# Substitutions in a minibinder against a YbaK domain protein

The target was a YbaK/aminoacyl-tRNA synthetase-associated domain-containing protein from Christensenella.

Target sequence: MMNLEQLREYLTESKADCEIIEHEKPILKTKDAAEYFDLELCAPVFVIATQQGLVAMVMSAQRTDMDVSSIKTVLGYDVKGLADPKVVKQATGYEAGRIPLVGHNLPILFDKQLTIHDFIYGGTGDEFHTLKIRPEDVIRLNNMIDFIE

Starting binder sequence: PNKAKELRKALQGIKIEVQDDMYEILWKLSEEEPENSPPVKAFKDIFQDFLKFFSKIFKIIRKLEKKEEKEEKKEKK

Predicted structure:
């Protein structure tokens, strides 16, 4: 788990093309982000439990289809379902609804729909700060399994 | 405006709000319960059914949206 200062240092050292944006109101839910950012550009992180462990799904906030069967096909092994938030916190140190785009140390699936954007917005682990970052840098800075089509 | 497109946008907004609320409930329930206890498992199942339900609805709406787009192209409104 990284605090905000450690995250800034990590992103700088990793040469990510990004910006950490401070905002006065906390973003705790996807709908909170709509006050500050276009939801088309927002990328919440969704954690699932699989036969091989936890997997983080970086998804467009506006994605309309999420079917466990399609995830199983992409992964090549069984999906047990949504991860228990307590298990997510034990494994990552972050609250399940506040998983940052980078630094959680889980393997990721990445929504291919996000790749058309120059920048996307996601969590930092801190409710008053949002990470604006290139999708390519999120992919590069994580253990990328595959895209979700 | 395209009727199917307007329906899609409205349902997308509803899905996001309900999804947020369900995630918050799951979080609170998990704090109060043992890891993967029966109440947590039951709520996770409900949440996954919600996601699956909306996925099916949006698939249907997307087909209607494409049909209306083709008809508009032909009619040149």
């Amino acid at each position: 788990m990284m605090n905000l200062e450690q995250l800034r240092e990590y992103l700088t050292e990793s040469k990510a093309d990004c910006e950490i944006i401070e905002h006065e109101k906390p973003i705790l839910k996807t709908k909170d982000a709509a006050e500050y950012f276009d939801l088309e550009l927002c990328a919440p992180v969704f954690v699932i439990a699989t036969q091989q462990g936890l997997v983080a799904m970086v998804m467009s906030a506006q994605r309309t289809d999420m079917d466990v069967s399609s995830i199983k096909t992409v992964l090549g092994y069984d999906v047990k379902g949504l991860a228990d938030p307590k298990v997510v916190k034990q494994a990552t140190g972050y609250e399940a609804g506040r998983i940052p785009l980078v630094g959680h140390n889980l393997p990721i699936l990445f929504d291919k729909q996000l790749t058309i954007h120059d920048f996307i917005y996601g969590g930092t682990g801190d409710e008053f700060h949002t990470l604006k970052i290139r999708p390519e840098d999120v992919i590069r800075l994580n253990n990328m399994i595959d895209f979700i089509e | 405006p395209n009727k199917a497109k307007e329906l899609r946008k409205a349902l997308q907004g509803i899905k996001i709000e309900v999804q947020d609320d369900m995630y918050e409930i799951l979080w609170k329930l998990s704090e109060e319960e043992p890891e993967n206890s029966p109440p947590v498992k039951a709520f996770k199942d409900i949440f996954q059914d919600f996601l699956k339900f909306f996925s099916k609805i949006f698939k249907i709406i997307r087909k209607l949206e494409k049909k209306e787009e083709k008809e508009e192209k032909k009619e040149k409104k």

All structures and effects on binding were computed rather than measured, and reflect how a structure prediction model judged the interface.

## 1. Phe47Trp and Phe54His

With Phe47Trp and Phe54His in its second helix, the binder was predicted to bind much more weakly than the start, which remained the running best. Phe47 had rested against target Leu82, while Phe54 only grazed target Thr64. The variant could not be placed reliably; a bulkier ring at 47 may have fitted poorly, but neither substitution was tested alone.

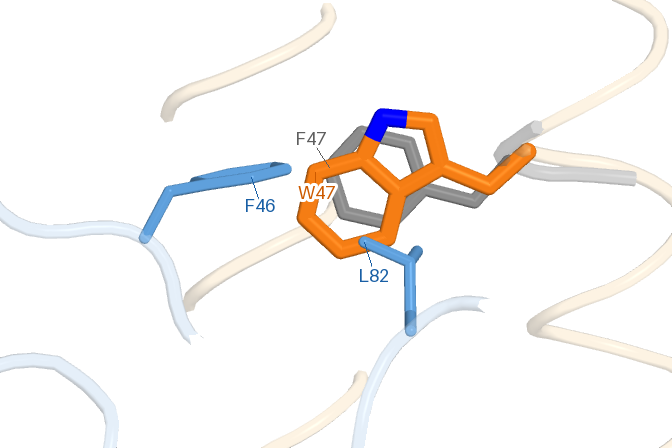
Phe47Trp overlaid on the earlier pose, with the old side chain gray, the new one orange, and target Phe46 and Leu82 blue. Throughout, dashed lines are the polar contacts of just the one model drawn; the text goes by what most predictions agree on, which may be fewer bonds.

## 2. Tyr23Met

Tyr23Met, in the first helix, gave much tighter predicted binding and became the running best. Both side chains packed against target Phe46, so slim, flexible methionine probably fitted this hydrophobic spot better than a rigid ring. Elsewhere, binder Ser55 traded packing on target Asp65 for a hydrogen bond to target Met66's backbone, and binder Asp21 lost its salt bridge to target Lys29.

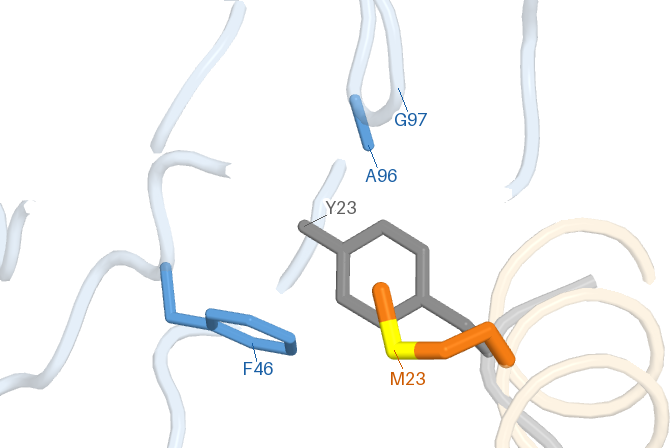
Tyr23Met beside target Phe46, Ala96 and Gly97.

## 3. Glu35Trp

The loop variant Glu35Trp was predicted to bind about as tightly as the running best and was not kept. Glutamate had touched target Val87, whereas tryptophan spread across target Leu82 through Pro85. Binder Ser30, however, lost hydrogen bonds to target Asp84 and Lys86, which may have cancelled the gain.

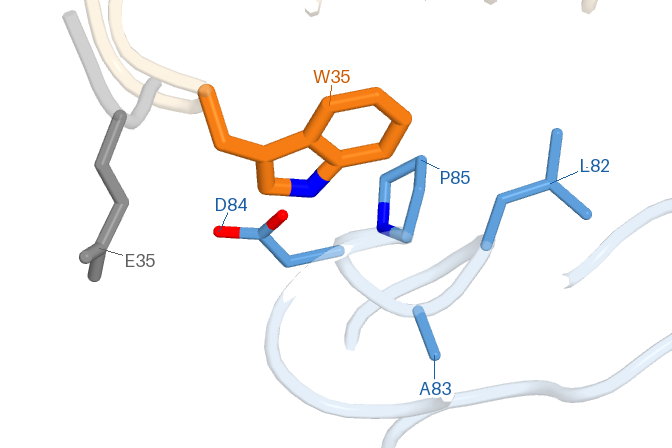
Glu35Trp by target Leu82 through Pro85, with the old binder overlaid on the new pose.

## 4. Lys15Tyr and Gln19Trp

Together, Lys15Tyr and Gln19Trp in the first helix made predicted binding much weaker. Lysine's hydrogen bond to the backbone of target Arg63 gave way to tyrosine packing on target Thr64, and tryptophan leaned on target Phe46, which glutamine had only brushed. Binder Glu31 also came near target Glu95, so charge repulsion may have contributed.

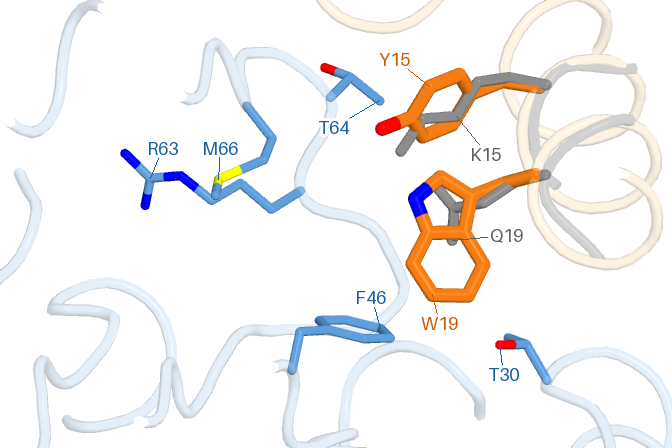
Lys15Tyr and Gln19Trp among target Thr30, Phe46, Arg63, Thr64 and Met66.

## 5. Ser55Thr

Ser55Thr, in the second helix, left predicted binding essentially unchanged, and serine stayed. Serine had hydrogen-bonded to the target backbone at Thr64 and Met66. Threonine kept the latter bond and packed against target Asp65, suggesting that either small hydroxyl side chain could serve.

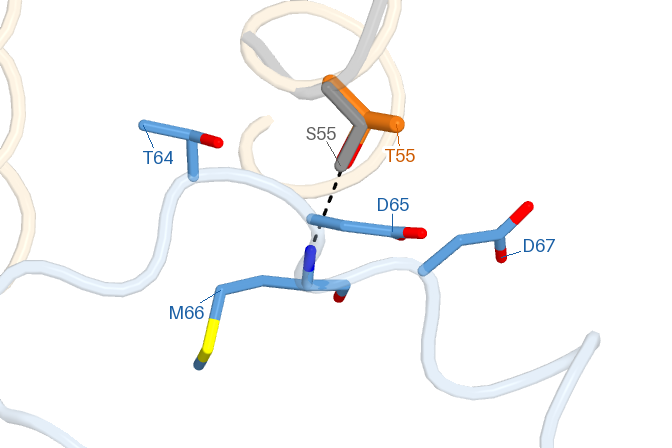
Ser55Thr alongside target Thr64 through Asp67.

## 6. Ser30Val

The first-helix variant Ser30Val was predicted to bind much more weakly. Serine had nestled against target Pro85 and hydrogen-bonded to target Asp84 and the backbone of target Lys86. No dependable pose emerged with valine, plausibly because it removed the hydroxyl and added a branch in a snug polar site.

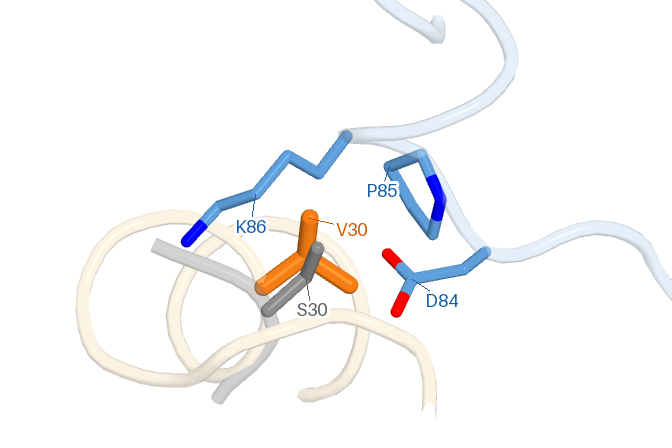
Ser30Val overlaid on the earlier pose, near target Asp84, Pro85 and Lys86.

## 7. Glu33Lys and Lys52His

Combining Glu33Lys in the loop with Lys52His in the second helix weakened predicted binding. Residue 33 still bonded to target Lys86 through its own backbone, while residue 52 lost a faint contact with target Asp67, and binder Gln48 stopped packing on target Leu82. Adding positive charge near a lysine or removing it near an aspartate could each have hurt.

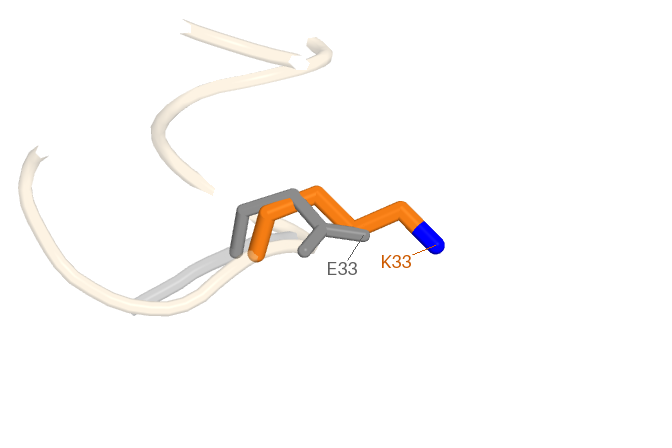
Glu33Lys, with no target residue close enough to draw.

## 8. Glu31Trp

Predicted binding was much weaker with Glu31Trp, late in the first helix. Glutamate had scarcely touched target Lys86, and the variant had no trustworthy pose, so the contacts did not explain the loss.

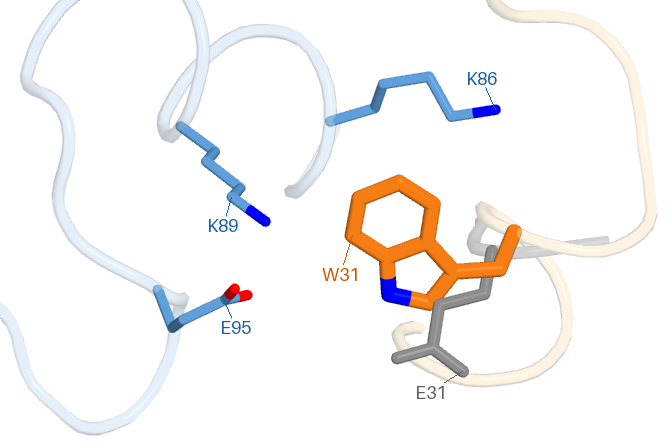
Glu31Trp overlaid on the earlier pose, near target Lys86, Lys89 and Glu95.

## 9. Lys44Ile

The second-helix variant Lys44Ile was predicted to bind more tightly and became the running best. Isoleucine gave up lysine's hydrogen bond to the backbone of target Leu82 but packed against both that residue and target Asp84. Binder Val40 also gained contact with target Asp84, and binder Glu35 with target Lys86 and Gln90. Closer packing apparently outweighed the lost bond.

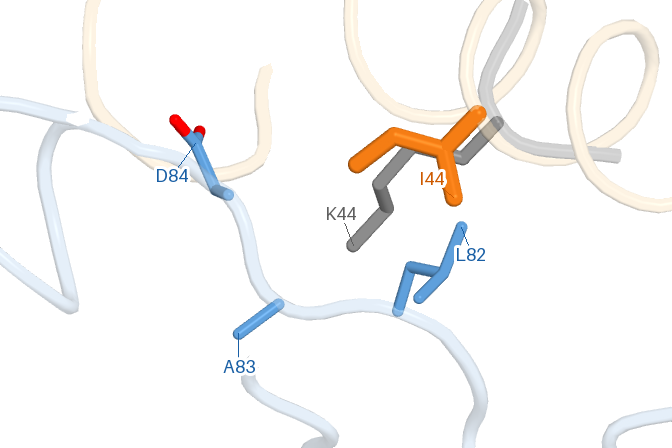
Lys44Ile beside target Leu82, Ala83 and Asp84.

## 10. Val40His

Val40His, in the second helix, led to much weaker predicted binding. Valine's packing on target Asp84 became a hydrogen bond, but binder Trp27 lost contact with target Leu28 and Lys29, and binder Glu35 with target Lys86. The larger ring may have nudged the binder out of position.

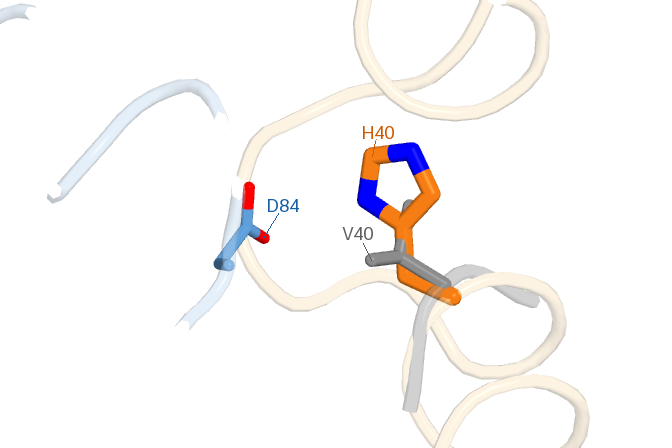
Val40His next to target Asp84.

## 11. Glu33Asn and Phe54Met

Carrying Glu33Asn in the loop and Phe54Met in the second helix, this variant was predicted to bind more tightly and became the running best. Residue 33 kept its backbone bond to target Lys86, and residue 54 still only skimmed target Thr64. Binder Gln12 gained a hydrogen bond to target Gln62, but the contacts did not reveal which substitution helped.

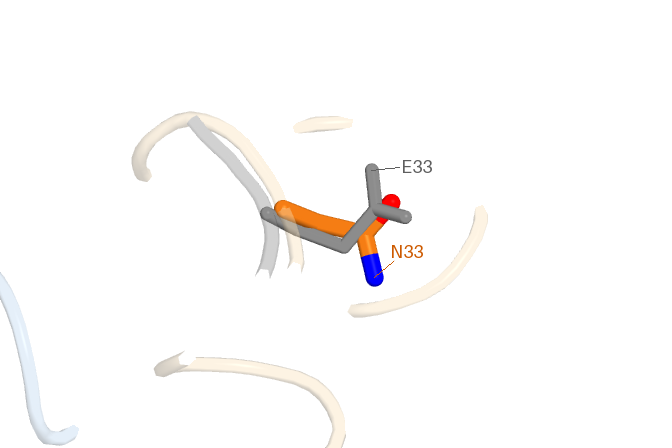
Glu33Asn, with no target residue within drawing range.

## 12. Ser30Arg and Glu35Asp

The pair Ser30Arg and Glu35Asp made predicted binding much weaker. Serine had engaged target Asp84 through Lys86, and glutamate had lain against target Lys86 and Val87. The variant's placement was uncertain. Arginine was probably too large for the serine site, though the shorter loop side chain could also have mattered.

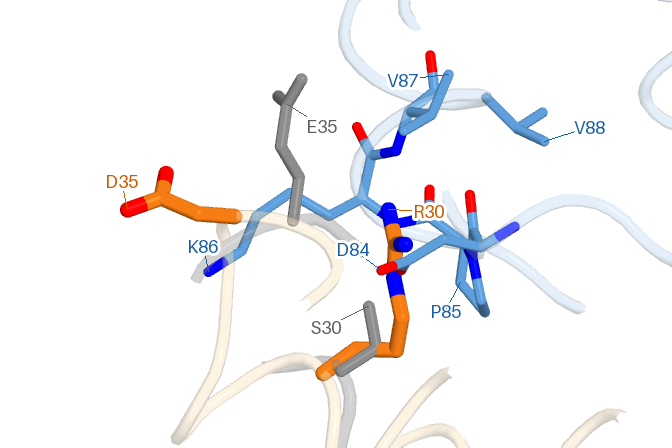
Ser30Arg and Glu35Asp overlaid on the earlier pose, by target Asp84 through Val88.

## 13. Leu51Gly

With Leu51Gly in the second helix, the binder was predicted to bind more weakly. Leucine's hydrophobic contact with target Met66 vanished, and binder Trp27 came away from target Leu28, Lys29 and Ala96. Glycine likely left a gap and may also have loosened the helix.

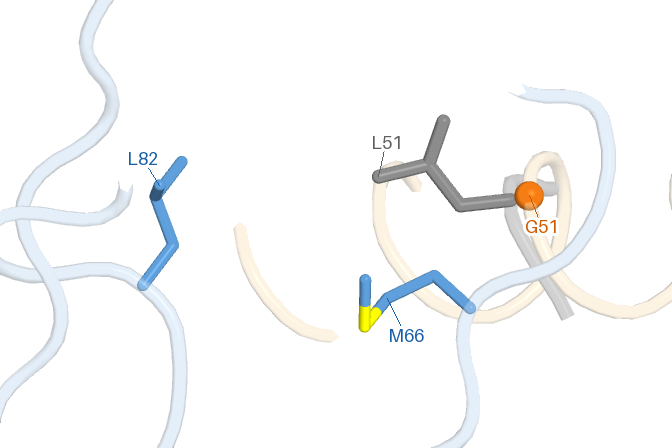
Leu51Gly near target Met66 and Leu82.

## 14. Phe58Leu

Phe58Leu, farther along that helix, weakened predicted binding. Leucine still reached target Thr64, but binder Trp27 lost contact with target Leu28 and Lys29. Phenylalanine's broader surface may have helped seat the whole binder.

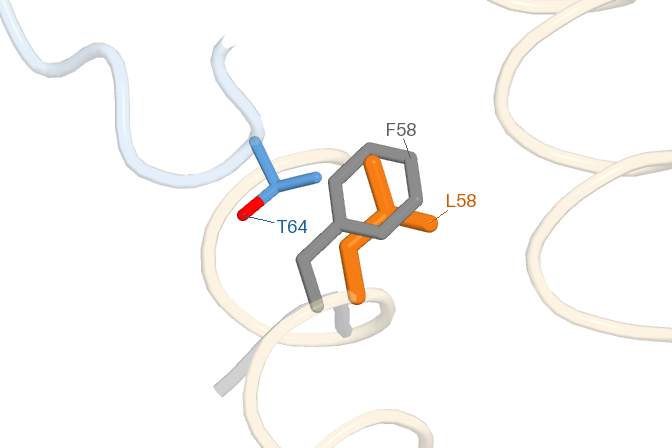
Phe58Leu beside target Thr64.

## 15. Asp20Asn and Glu35Phe

Much weaker binding was predicted for Asp20Asn in the first helix combined with Glu35Phe in the loop. Aspartate had hydrogen-bonded to the target backbone at Thr30 and Lys31, and glutamate had packed against target Lys86 and Val87. No reliable pose remained. Neutral asparagine may have accepted those bonds less well, although its effect was not isolated.

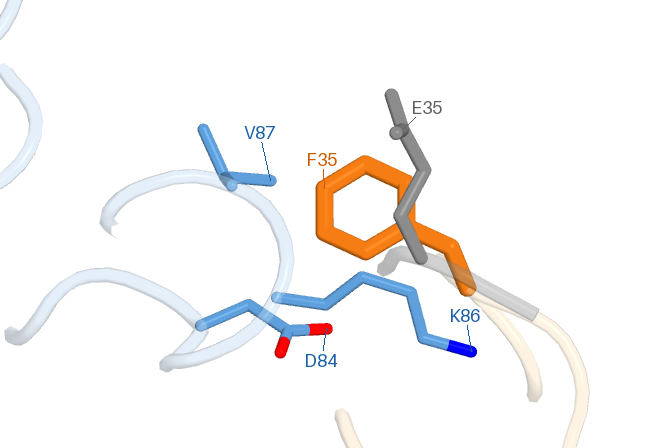
Glu35Phe overlaid on the earlier pose, near target Asp84, Lys86 and Val87.

## 16. Met23Gln and Glu31Met

The first-helix substitutions Met23Gln and Glu31Met made little difference to predicted binding and were not kept. Glutamine only brushed target Phe46, where methionine had packed, and residue 31 stayed barely in reach of target Lys86. Binder Trp27 lost some packing but gained a hydrogen bond to target Glu95, perhaps in compensation.

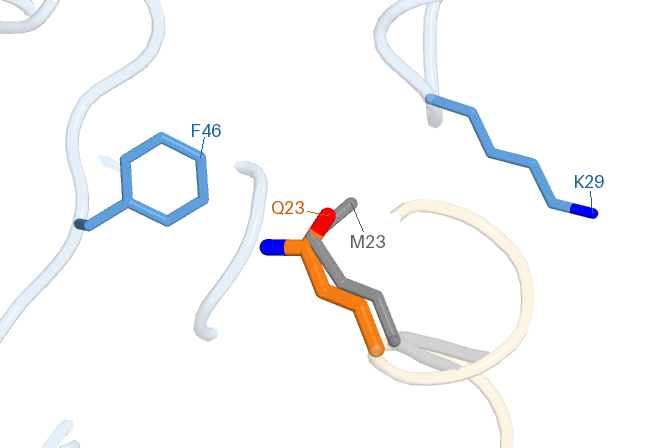
Met23Gln with target Lys29 and Phe46.

## 17. Met23Ile and Val40Lys

A variant with Met23Ile and Val40Lys, one in each helix, was predicted to bind much more weakly. Isoleucine still met target Phe46, and lysine added a salt bridge to target Asp84. Yet binder Gln12 lost a bond to target Gln62, and binder Trp27 left target Leu28 and Lys29. The resemblance to Val40His suggested crowding at 40, without excluding a cost from isoleucine.

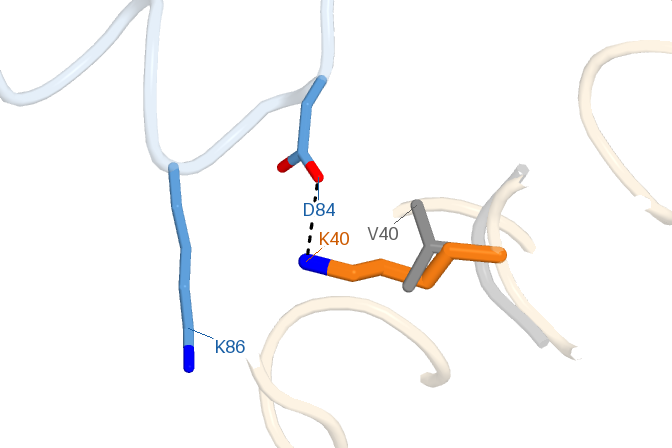
Val40Lys near target Asp84 and Lys86.

## 18. Trp27Ile and Asn36Gly

Predicted binding held roughly level with Trp27Ile in the first helix and Asn36Gly in the loop, and neither was retained. Tryptophan had spanned target Leu28, Lys29, Pro85, Ala96 and Gly97; isoleucine reached only the proline. Residue 36 lost its backbone bond to target Asp84. The contacts did not explain why these losses cost so little.

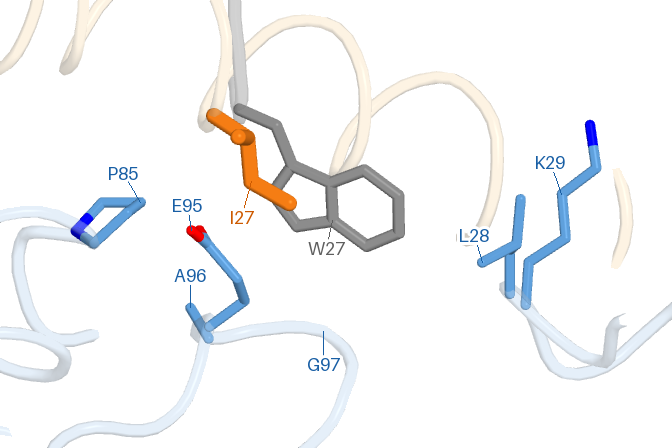
Trp27Ile among target Leu28, Lys29, Pro85 and Glu95 through Gly97.

## 19. Asp21Glu

The first-helix variant Asp21Glu was predicted to bind about as tightly as the running best, which stood. The longer glutamate formed a salt bridge with target Lys31, which aspartate had hardly reached. Binder Gln12 lost a hydrogen bond to target Gln62, possibly offsetting it.

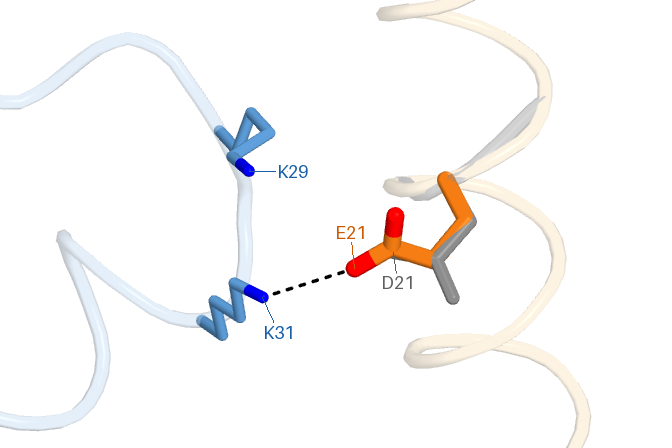
Asp21Glu beside target Lys29 and Lys31.

## What the predictions favored

The best design overall carried Tyr23Met, Glu33Asn, Lys44Ile and Phe54Met, and was predicted to bind much more tightly than the start.

Final binder sequence: PNKAKELRKALQGIKIEVQDDMMEILWKLSEENPENSPPVKAFIDIFQDFLKFMSKIFKIIRKLEKKEEKEEKKEKK

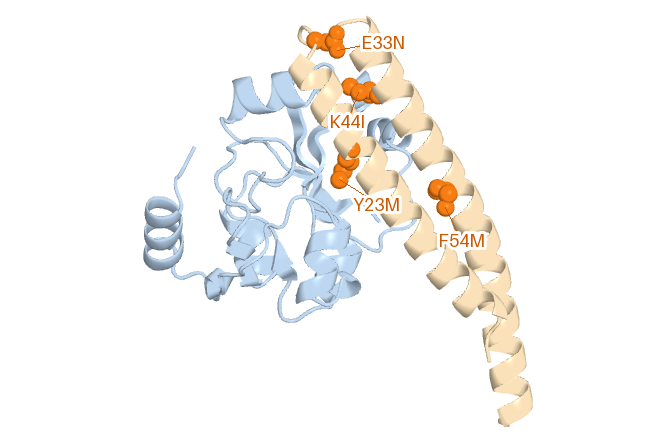
The final complex, with the target pale blue, the binder pale orange and the side chains that differ from the start as orange spheres.

The predictions favored well-fitted hydrophobic side chains along both binder helices: flexible Met23 on target Phe46, Ile44 and Phe47 on target Leu82, Leu51 on target Met66, aromatic Phe58 on target Thor64, and compact Val40 by target Asp84. Polar anchoring came from small Ser30 at target Asp84 and Lys86, a hydroxyl at 55 for the target backbone around Met66, and probably Asp20 at target Thr30 and Lys31. Support for binder Asp20 and Phe47, like that for Asn33 and Met54, came only from paired substitutions.

The predictions argued against enlarging binder residues 30 or 40, trimming 51 or 58, or placing tyrosine at 23 or tryptophan at 31. Binder Trp27, despite its broad contacts, was replaceable in one pairing. An added hydrogen bond or salt bridge did not ensure tighter predicted binding, and the favored side chains were those that suited their own site while leaving the rest of the interface largely intact.